Engineer: The target is a ParE-like toxin domain-containing protein from Enterobacterales, possibly just one domain of it: MQLAEFRICQRATPSVVRKATRFIAAWQRGERIYKRLQTNGYIKIDIGPFWRLLSKDGGGHWHLMSHEAYNREIKK

The starting nanobody, numbered sequentially rather than by an antibody scheme, is: EVQLVESGGGLVQAGGSLRLSCVASGITLSTAYMAWYRQPPGNERDWVATIYRDLIAYADSVKGRFTVSRDNAKNTLYLQMNSLEPEDTATYYCWDILNDIWGQGTLVTVSS

Computed backbone of the complex, before any changes:
């Protein structure tokens, strides 16, 4: 079982954060609820149409960010 | 029934320190997804820190000044706040994220 640090974007509402936390808990249980990006190997989880969880290290650190911030982050 | 009770708030001069407590009942904090939030007067709640087991993440505005810790025997979560600034003035809340339970909050006022 891999433990994960969880950073939050200040604009994310408690409702969005709770939903994201449910996905992190599911990932911790071994559920395959993430997608792997082909270009850089990062993993992500979609939180509705406007929010994303991104991990650059296979789930050791998760960042909850807006879809716009995510799109900028993955183009780097 | 899950309950969270914050305490330790008060009036403090800029540069000072306070330690907040969040006493939990009905859950085991050592395995819970918990957070500290704060609500400045007239504003929405801001994220301060997330804790799960021994892993803690901090908002950039408090990193290096605030420290989260947990006493499992007392089922209590702490927020040690150092080098306080007037911008830290807020009601501070602990949150059991998955159960969606908030404490009633404790007011911290930092005077210049």
């Amino acid at each position: 079982m891999q433990l994960a640090e969880f950073r939050i974007c200040q604009r994310a509402t408690p409702s969005v954060v709770r939903k994201a936390t449910r996905f992190i808990a599911a990932w911790q249980r071994g559920e395959r609820i993430y997608k792997r990006l082909q270009t850089n190997g990062y993993i992500k989880i979609d939180i509705g149409p406007f929010w994303r969880l991104l991990s650059k290290d296979g789930g050791g650190h998760w960042h909850l960010m807006s879809h716009e911030a995510y799109n900028r982050e993955i183009k780097k | 029934e899950v309950q969270l009770v914050e305490s330790g708030g008060g009036l403090v001069q800029a540069g000072g320190s306070l330690r907040l407590s969040c006493v939990a009942s009905g859950i085991t904090l050592s395995t819970a997804y918990m957070a500290w939030y704060r609500q400045p007067p007239g504003n929405e709640r801001d994220w301060v820190a997330t804790i799960y087991r021994d892993l803690i993440a901090y908002a950039d505005s408090v990193k290096g000044r605030f420290t989260v810790s947990r006493d499992n025997a007392k089922n209590t979560l702490y927020l040690q706040m150092n080098s306080l600034e007037p911008e830290d003035t807020a009601t501070y809340y602990c949150w059991d994220i998955l159960n969606d339970i908030w404490g009633q909050g404790t007011l911290v006022t930092v005077s210049s």

Where does it sit?

Analyst: All the structures and binding outcomes here come from computation, not measurement. The binder's CDR2 lies along the target's Leu3 to Ile8, mostly a strand, while CDR3 and Tyr33 of CDR1 cover a target helix from Pro14 to Ala25. Mutations are always in the binder, and each variant is compared with the working design, the best so far.

Engineer: What about Tyr52Asn with Trp95Val? Tyr52 grazes the target's Leu3 and Gln28, and Trp95 rests on its Pro14, Val17 and Arg18.

Analyst: Predicted binding is much weaker, and no reliable pose emerges. Valine probably cannot cover the helix as the broad indole does, though either mutation could be responsible.

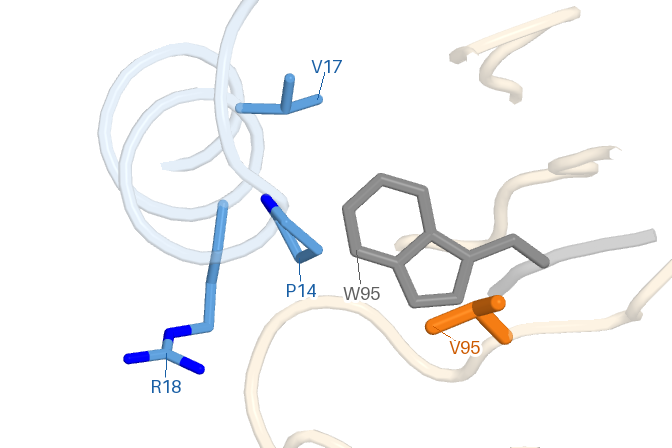
Trp95Val beside target Pro14, Val17 and Arg18, with the old side chain gray, the new one orange and target residues blue. Here and below, any dashes link polar atoms that lie close in one sampled model; the description keeps to bonds found in a majority of the models.

Engineer: Tyr33 lies against the target's Thr21 and Ala25. What does Tyr33Ser do?

Analyst: It is predicted to destabilize the complex greatly. Serine only brushes Thr21, which suggests that the ring is needed to reach the helix.

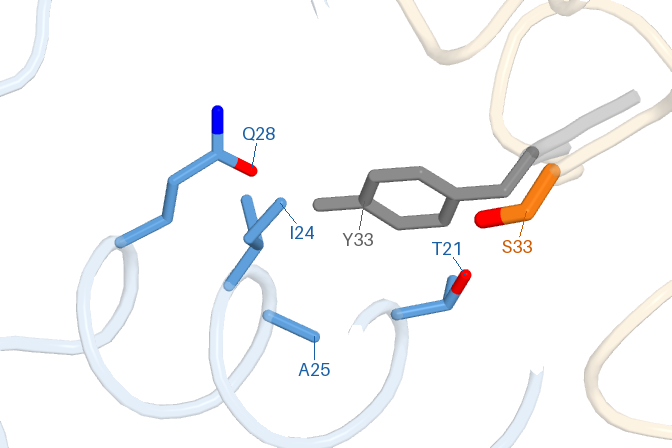
Tyr33Ser with target Thr21, Ile24, Ala25 and Gln28.

Engineer: And Leu98Arg? The leucine contacts the target's Thr21 and Arg22, and its backbone hydrogen-bonds to Arg18.

Analyst: Predicted binding is far weaker, with no trustworthy placement of the binder. A positive charge is plausibly unwelcome near those target arginines.

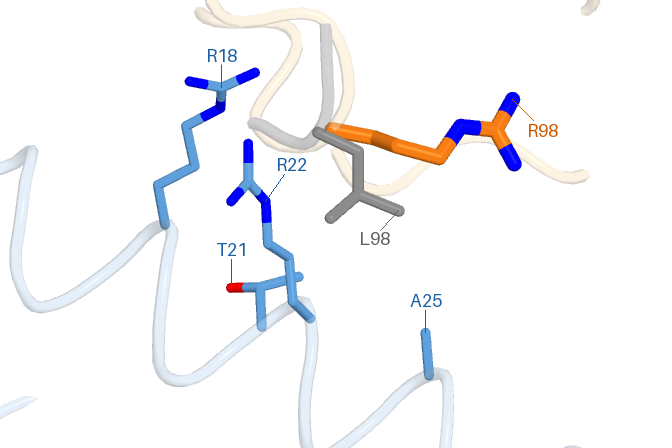
Leu98Arg laid onto the working design's pose, with target Arg18, Thr21, Arg22 and Ala25.

Engineer: Asp100 sits against the target's Arg18 and forms a salt bridge with it. How does Asp100Trp fare?

Analyst: The complex is predicted to be strongly destabilized, and its geometry becomes uncertain. Tryptophan removes the complementary charge and adds bulk, and either could matter.

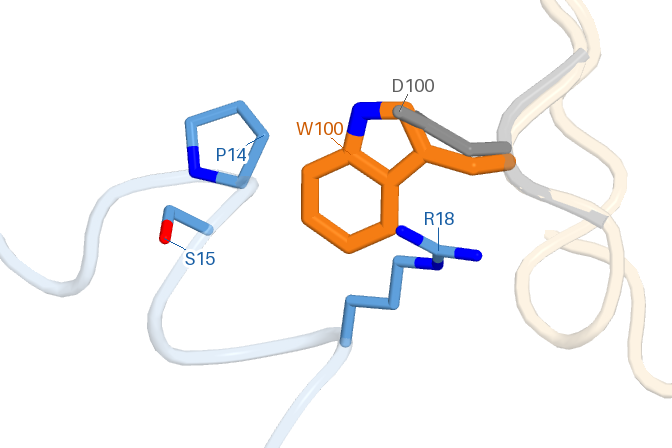
Asp100Trp overlaid on the working design's pose, near target Pro14, Ser15 and Arg18.

Engineer: What if Tyr33Asp replaces the ring over the target's Thr21 and Ala25 with an acid?

Analyst: Predicted binding is much weaker, without a dependable pose. Like serine, aspartate is probably too short, and this small, uncharged patch offers little to a carboxylate.

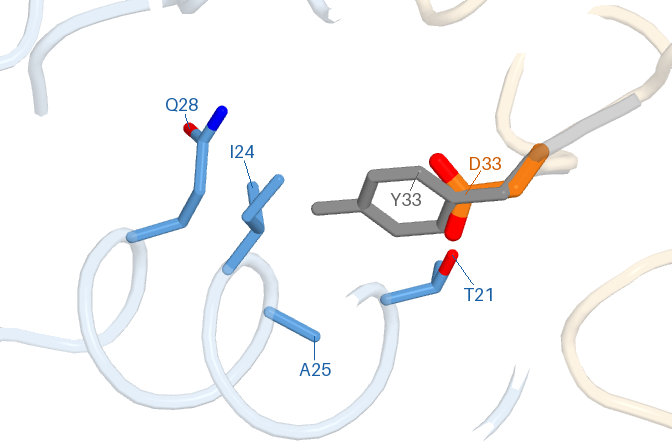
Tyr33Asp placed on the working design's pose, facing target Thr21, Ile24, Ala25 and Gln28.

Engineer: Take Tyr33Trp with Leu98Arg. Both original residues touch the target's Thr21, with Tyr33 also on Ala25 and Leu98 on Arg22.

Analyst: The pair is predicted to destabilize the complex severely, leaving no clear arrangement. Leu98Arg does that alone, so this says little about tryptophan at 33.

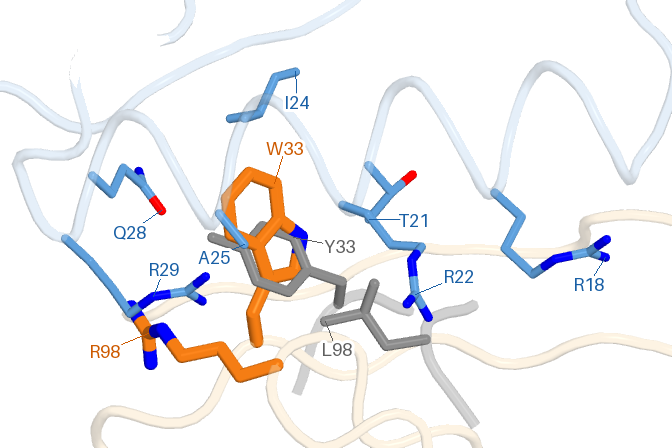
Tyr33Trp and Leu98Arg amid target residues including Arg18, Thr21, Arg22 and Ala25.

Engineer: How about Leu98Pro, where the backbone bonds to the target's Arg18 and the side chain meets Thr21 and Arg22?

Analyst: Predicted binding is far weaker, and the pose is unresolved. Proline restricts the backbone and has less reach, so it may distort the loop and lose leucine's packing.

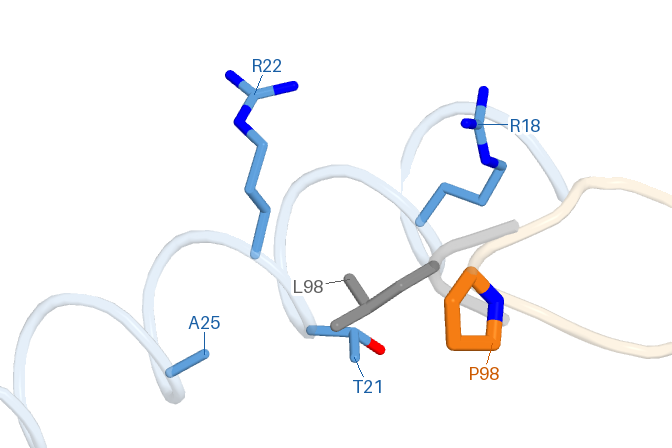
Leu98Pro with target Arg18, Thr21, Arg22 and Ala25.

Engineer: Consider Ile97Trp with Asp100Glu. Ile97 nestles among the target's Val17, Arg18 and Thr21, with a backbone hydrogen bond to Arg18, the partner of Asp100.

Analyst: Together they are predicted to destabilize the complex greatly, and no credible pose remains. Glutamate keeps the charge, so crowding by tryptophan is a reasonable suspect, but the longer acid could also fit poorly.

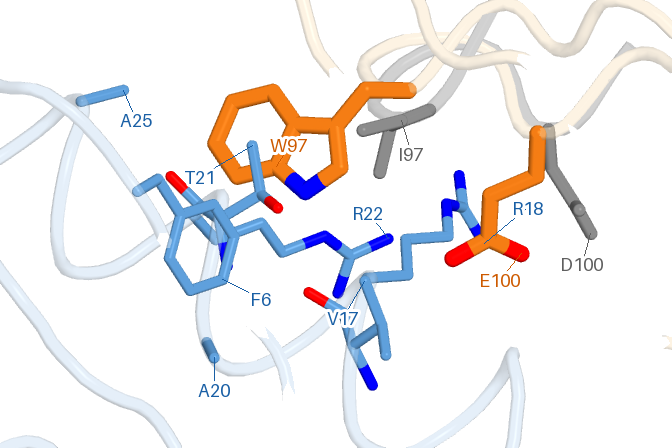
Ile97Trp and Asp100Glu superimposed on the working design's pose, with target residues including Val17, Arg18 and Thr21.

Engineer: Leu98Phe keeps a hydrophobic side chain against the target's Thr21 and Arg22. What happens?

Analyst: Predicted binding is much weaker, with no settled position for the binder. Hydrophobicity alone seems insufficient, and a flat ring may not fit where branched leucine does.

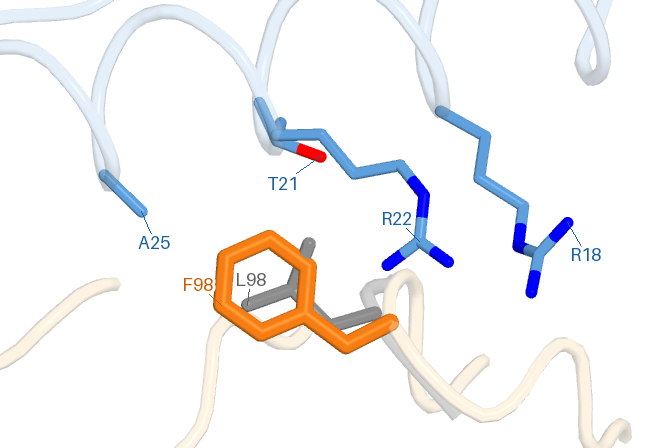
Leu98Phe near target Arg18, Thr21, Arg22 and Ala25.

Engineer: In CDR2, Leu55 lies on the target's Leu3, Ala4 and Glu5. What does Leu55Met give?

Analyst: Predicted binding is essentially unchanged, so the working design stays. Methionine touches the same residues, probably because it is similar in size and nonpolar character.

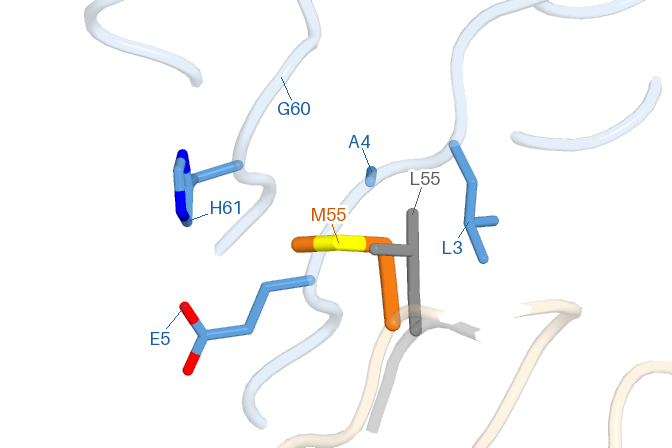
Leu55Met with target Leu3, Ala4, Glu5, Gly60 and His61.

Engineer: And Ile56Ala with Tyr58Phe? Ile56 only skims the target's Glu5, while the backbone of Tyr58 hydrogen-bonds to Arg7.

Analyst: Predicted binding is stronger, and this becomes the working design. Ala56 still skims Glu5, and Phe58 keeps the backbone bond. Elsewhere, the binder's Asp46 gains a salt bridge to the target's Arg11, while its Trp47 loses a backbone hydrogen bond to Gln10. The binder may settle a little differently, but the local contacts don't explain the gain, and neither mutation can be credited alone.

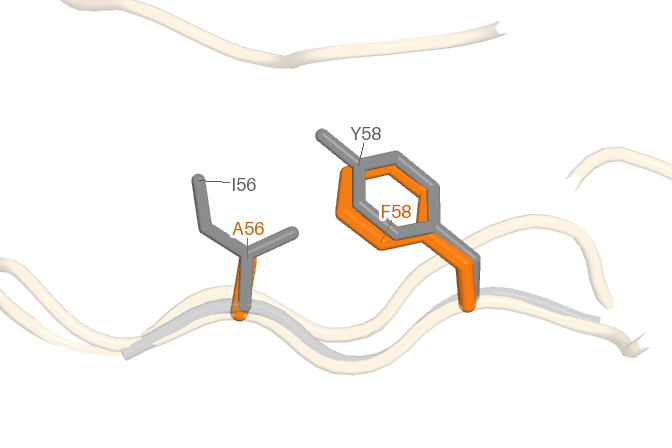
Ile56Ala and Tyr58Phe, with no target residue close enough to be drawn.

Engineer: What about Tyr33Lys with Asp100Leu? Tyr33 now touches the target's Thr21, Ala25 and Gln28, hydrogen-bonding to the last, and Asp100 pairs with Arg18.

Analyst: This variant is predicted to destabilize the complex heavily, and it yields no reliable pose. Losing the ring, losing the acid or adding positive charge near a basic helix could each contribute.

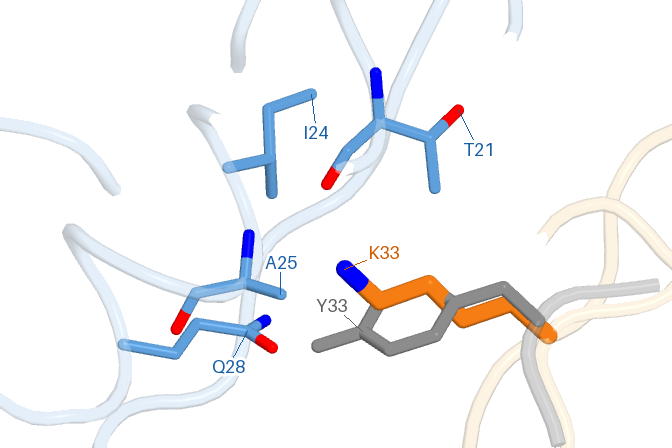
Tyr33Lys laid onto the working design's pose, with target Thr21, Ile24, Ala25 and Gln28.

Engineer: How does Leu98Tyr do in place of the leucine lying on the target's Thr21 and Arg22?

Analyst: Predicted binding is far weaker, and the docking is uncertain. Alongside arginine, proline and phenylalanine, this suggests that the position depends on leucine's size and shape.

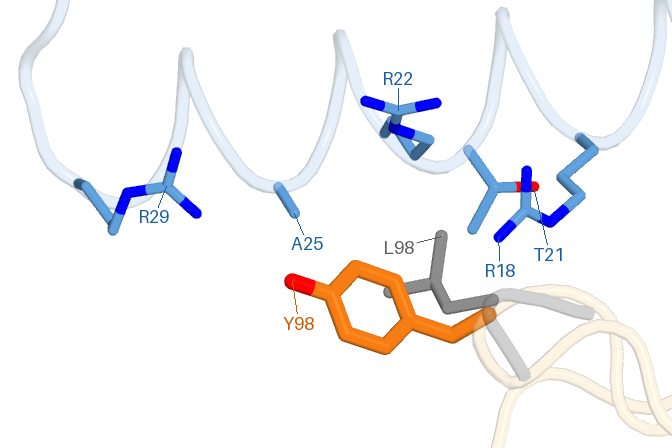
Leu98Tyr with target Arg18, Thr21, Arg22, Ala25 and Arg29.

Engineer: Asp100Gln puts a neutral amide where the acid pairs with the target's Arg18. What follows?

Analyst: The mutation is predicted to destabilize the complex greatly, with no convincing pose. Polarity alone is apparently not enough. Aspartate's charge, its short length or both may matter.

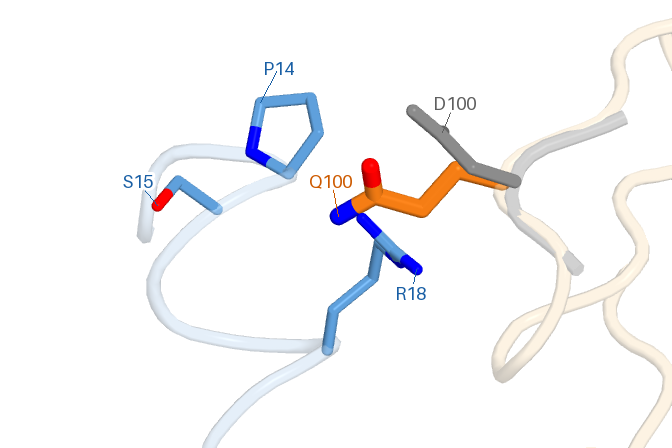
Asp100Gln overlaid on the working design's pose, beside target Pro14, Ser15 and Arg18.

Engineer: And Leu55Tyr, where leucine covers the target's Leu3, Ala4 and Glu5?

Analyst: It is predicted to stabilize the complex, so it joins Ala56 and Phe58 in the working design. Tyr55 rests on Leu3 and Ala4 but no longer on Glu5. The binder's Tyr52 loses its packing against Gln28, and Asp100 loses its salt bridge while still touching Arg18. The ring may cover the nonpolar Leu3 and Ala4 better, though the contacts alone don't account for the improvement.

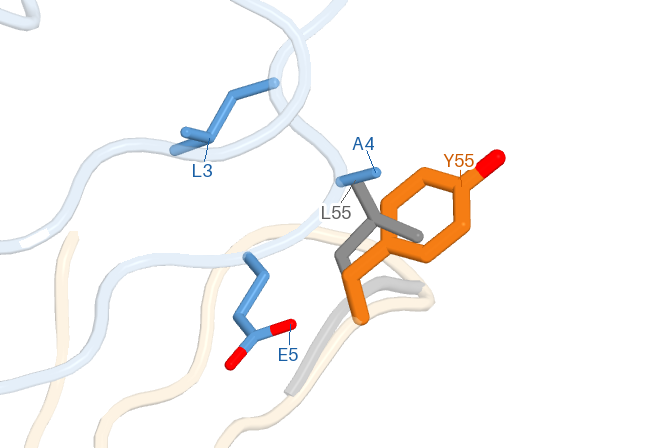
Leu55Tyr with target Leu3, Ala4 and Glu5.

Engineer: What of Phe58Ile with Leu98Pro? Their backbones hydrogen-bond to the target's Arg7 and Arg18 respectively, and Leu98 also meets Thr21 and Arg22.

Analyst: Predicted binding is much weaker, and the binder has no well-defined placement. Leu98Pro does the same to the starting design, so it is probably enough to explain this, leaving the effect of Ile58 unknown.

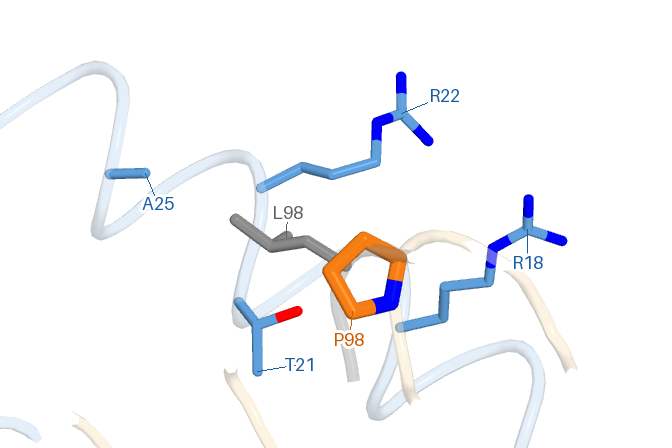
Leu98Pro beside target Arg18, Thr21, Arg22 and Ala25.

Engineer: Which design comes out best overall?

Analyst: The one carrying Leu55Tyr, Ile56Ala and Tyr58Phe. Its predicted binding is far stronger than the starting design's, and its interface is modelled with confidence: EVQLVESGGGLVQAGGSLRLSCVASGITLSTAYMAWYRQPPGNERDWVATIYRDYAAFADSVKGRFTVSRDNAKNTLYLQMNSLEPEDTATYYCWDILNDIWGQGTLVTVSS

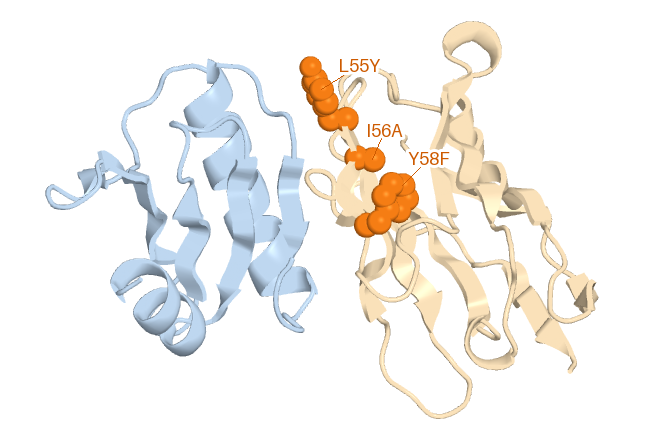
The whole final complex, with the target pale blue, the binder pale orange and side chains that differ from the start as orange spheres.

Engineer: So what does this target want from a binder?

Analyst: Against the target's helix, the predictions favor keeping the binder's Tyr33 over Thr21 and Ala25, Leu98 against Thr21 and Arg22, and the short, acidic Asp100 beside Arg18, even though that salt bridge is absent from the final model. Trp95 and Ile97 supply nonpolar packing around Val17 and Arg18, but are changed only in pairs, so the case for each is less direct.

Along the strand, the binder's Thr50 hydrogen-bonds to the backbone of Phe6, and the backbone of position 58 bonds to Arg7. Binder acids meet target arginines, Asp60 with Arg7, and Glu44 and Asp46 with Arg11, although none is tested by mutation. The predicted gains come from CDR2: tyrosine at 55 over Leu3 and Ala4, and Ala56 together with Phe58.

The predictions argue against short polar residues at 33, against arginine, proline, phenylalanine or tyrosine at 98, and against trading the acid at 100 for a longer neutral side chain.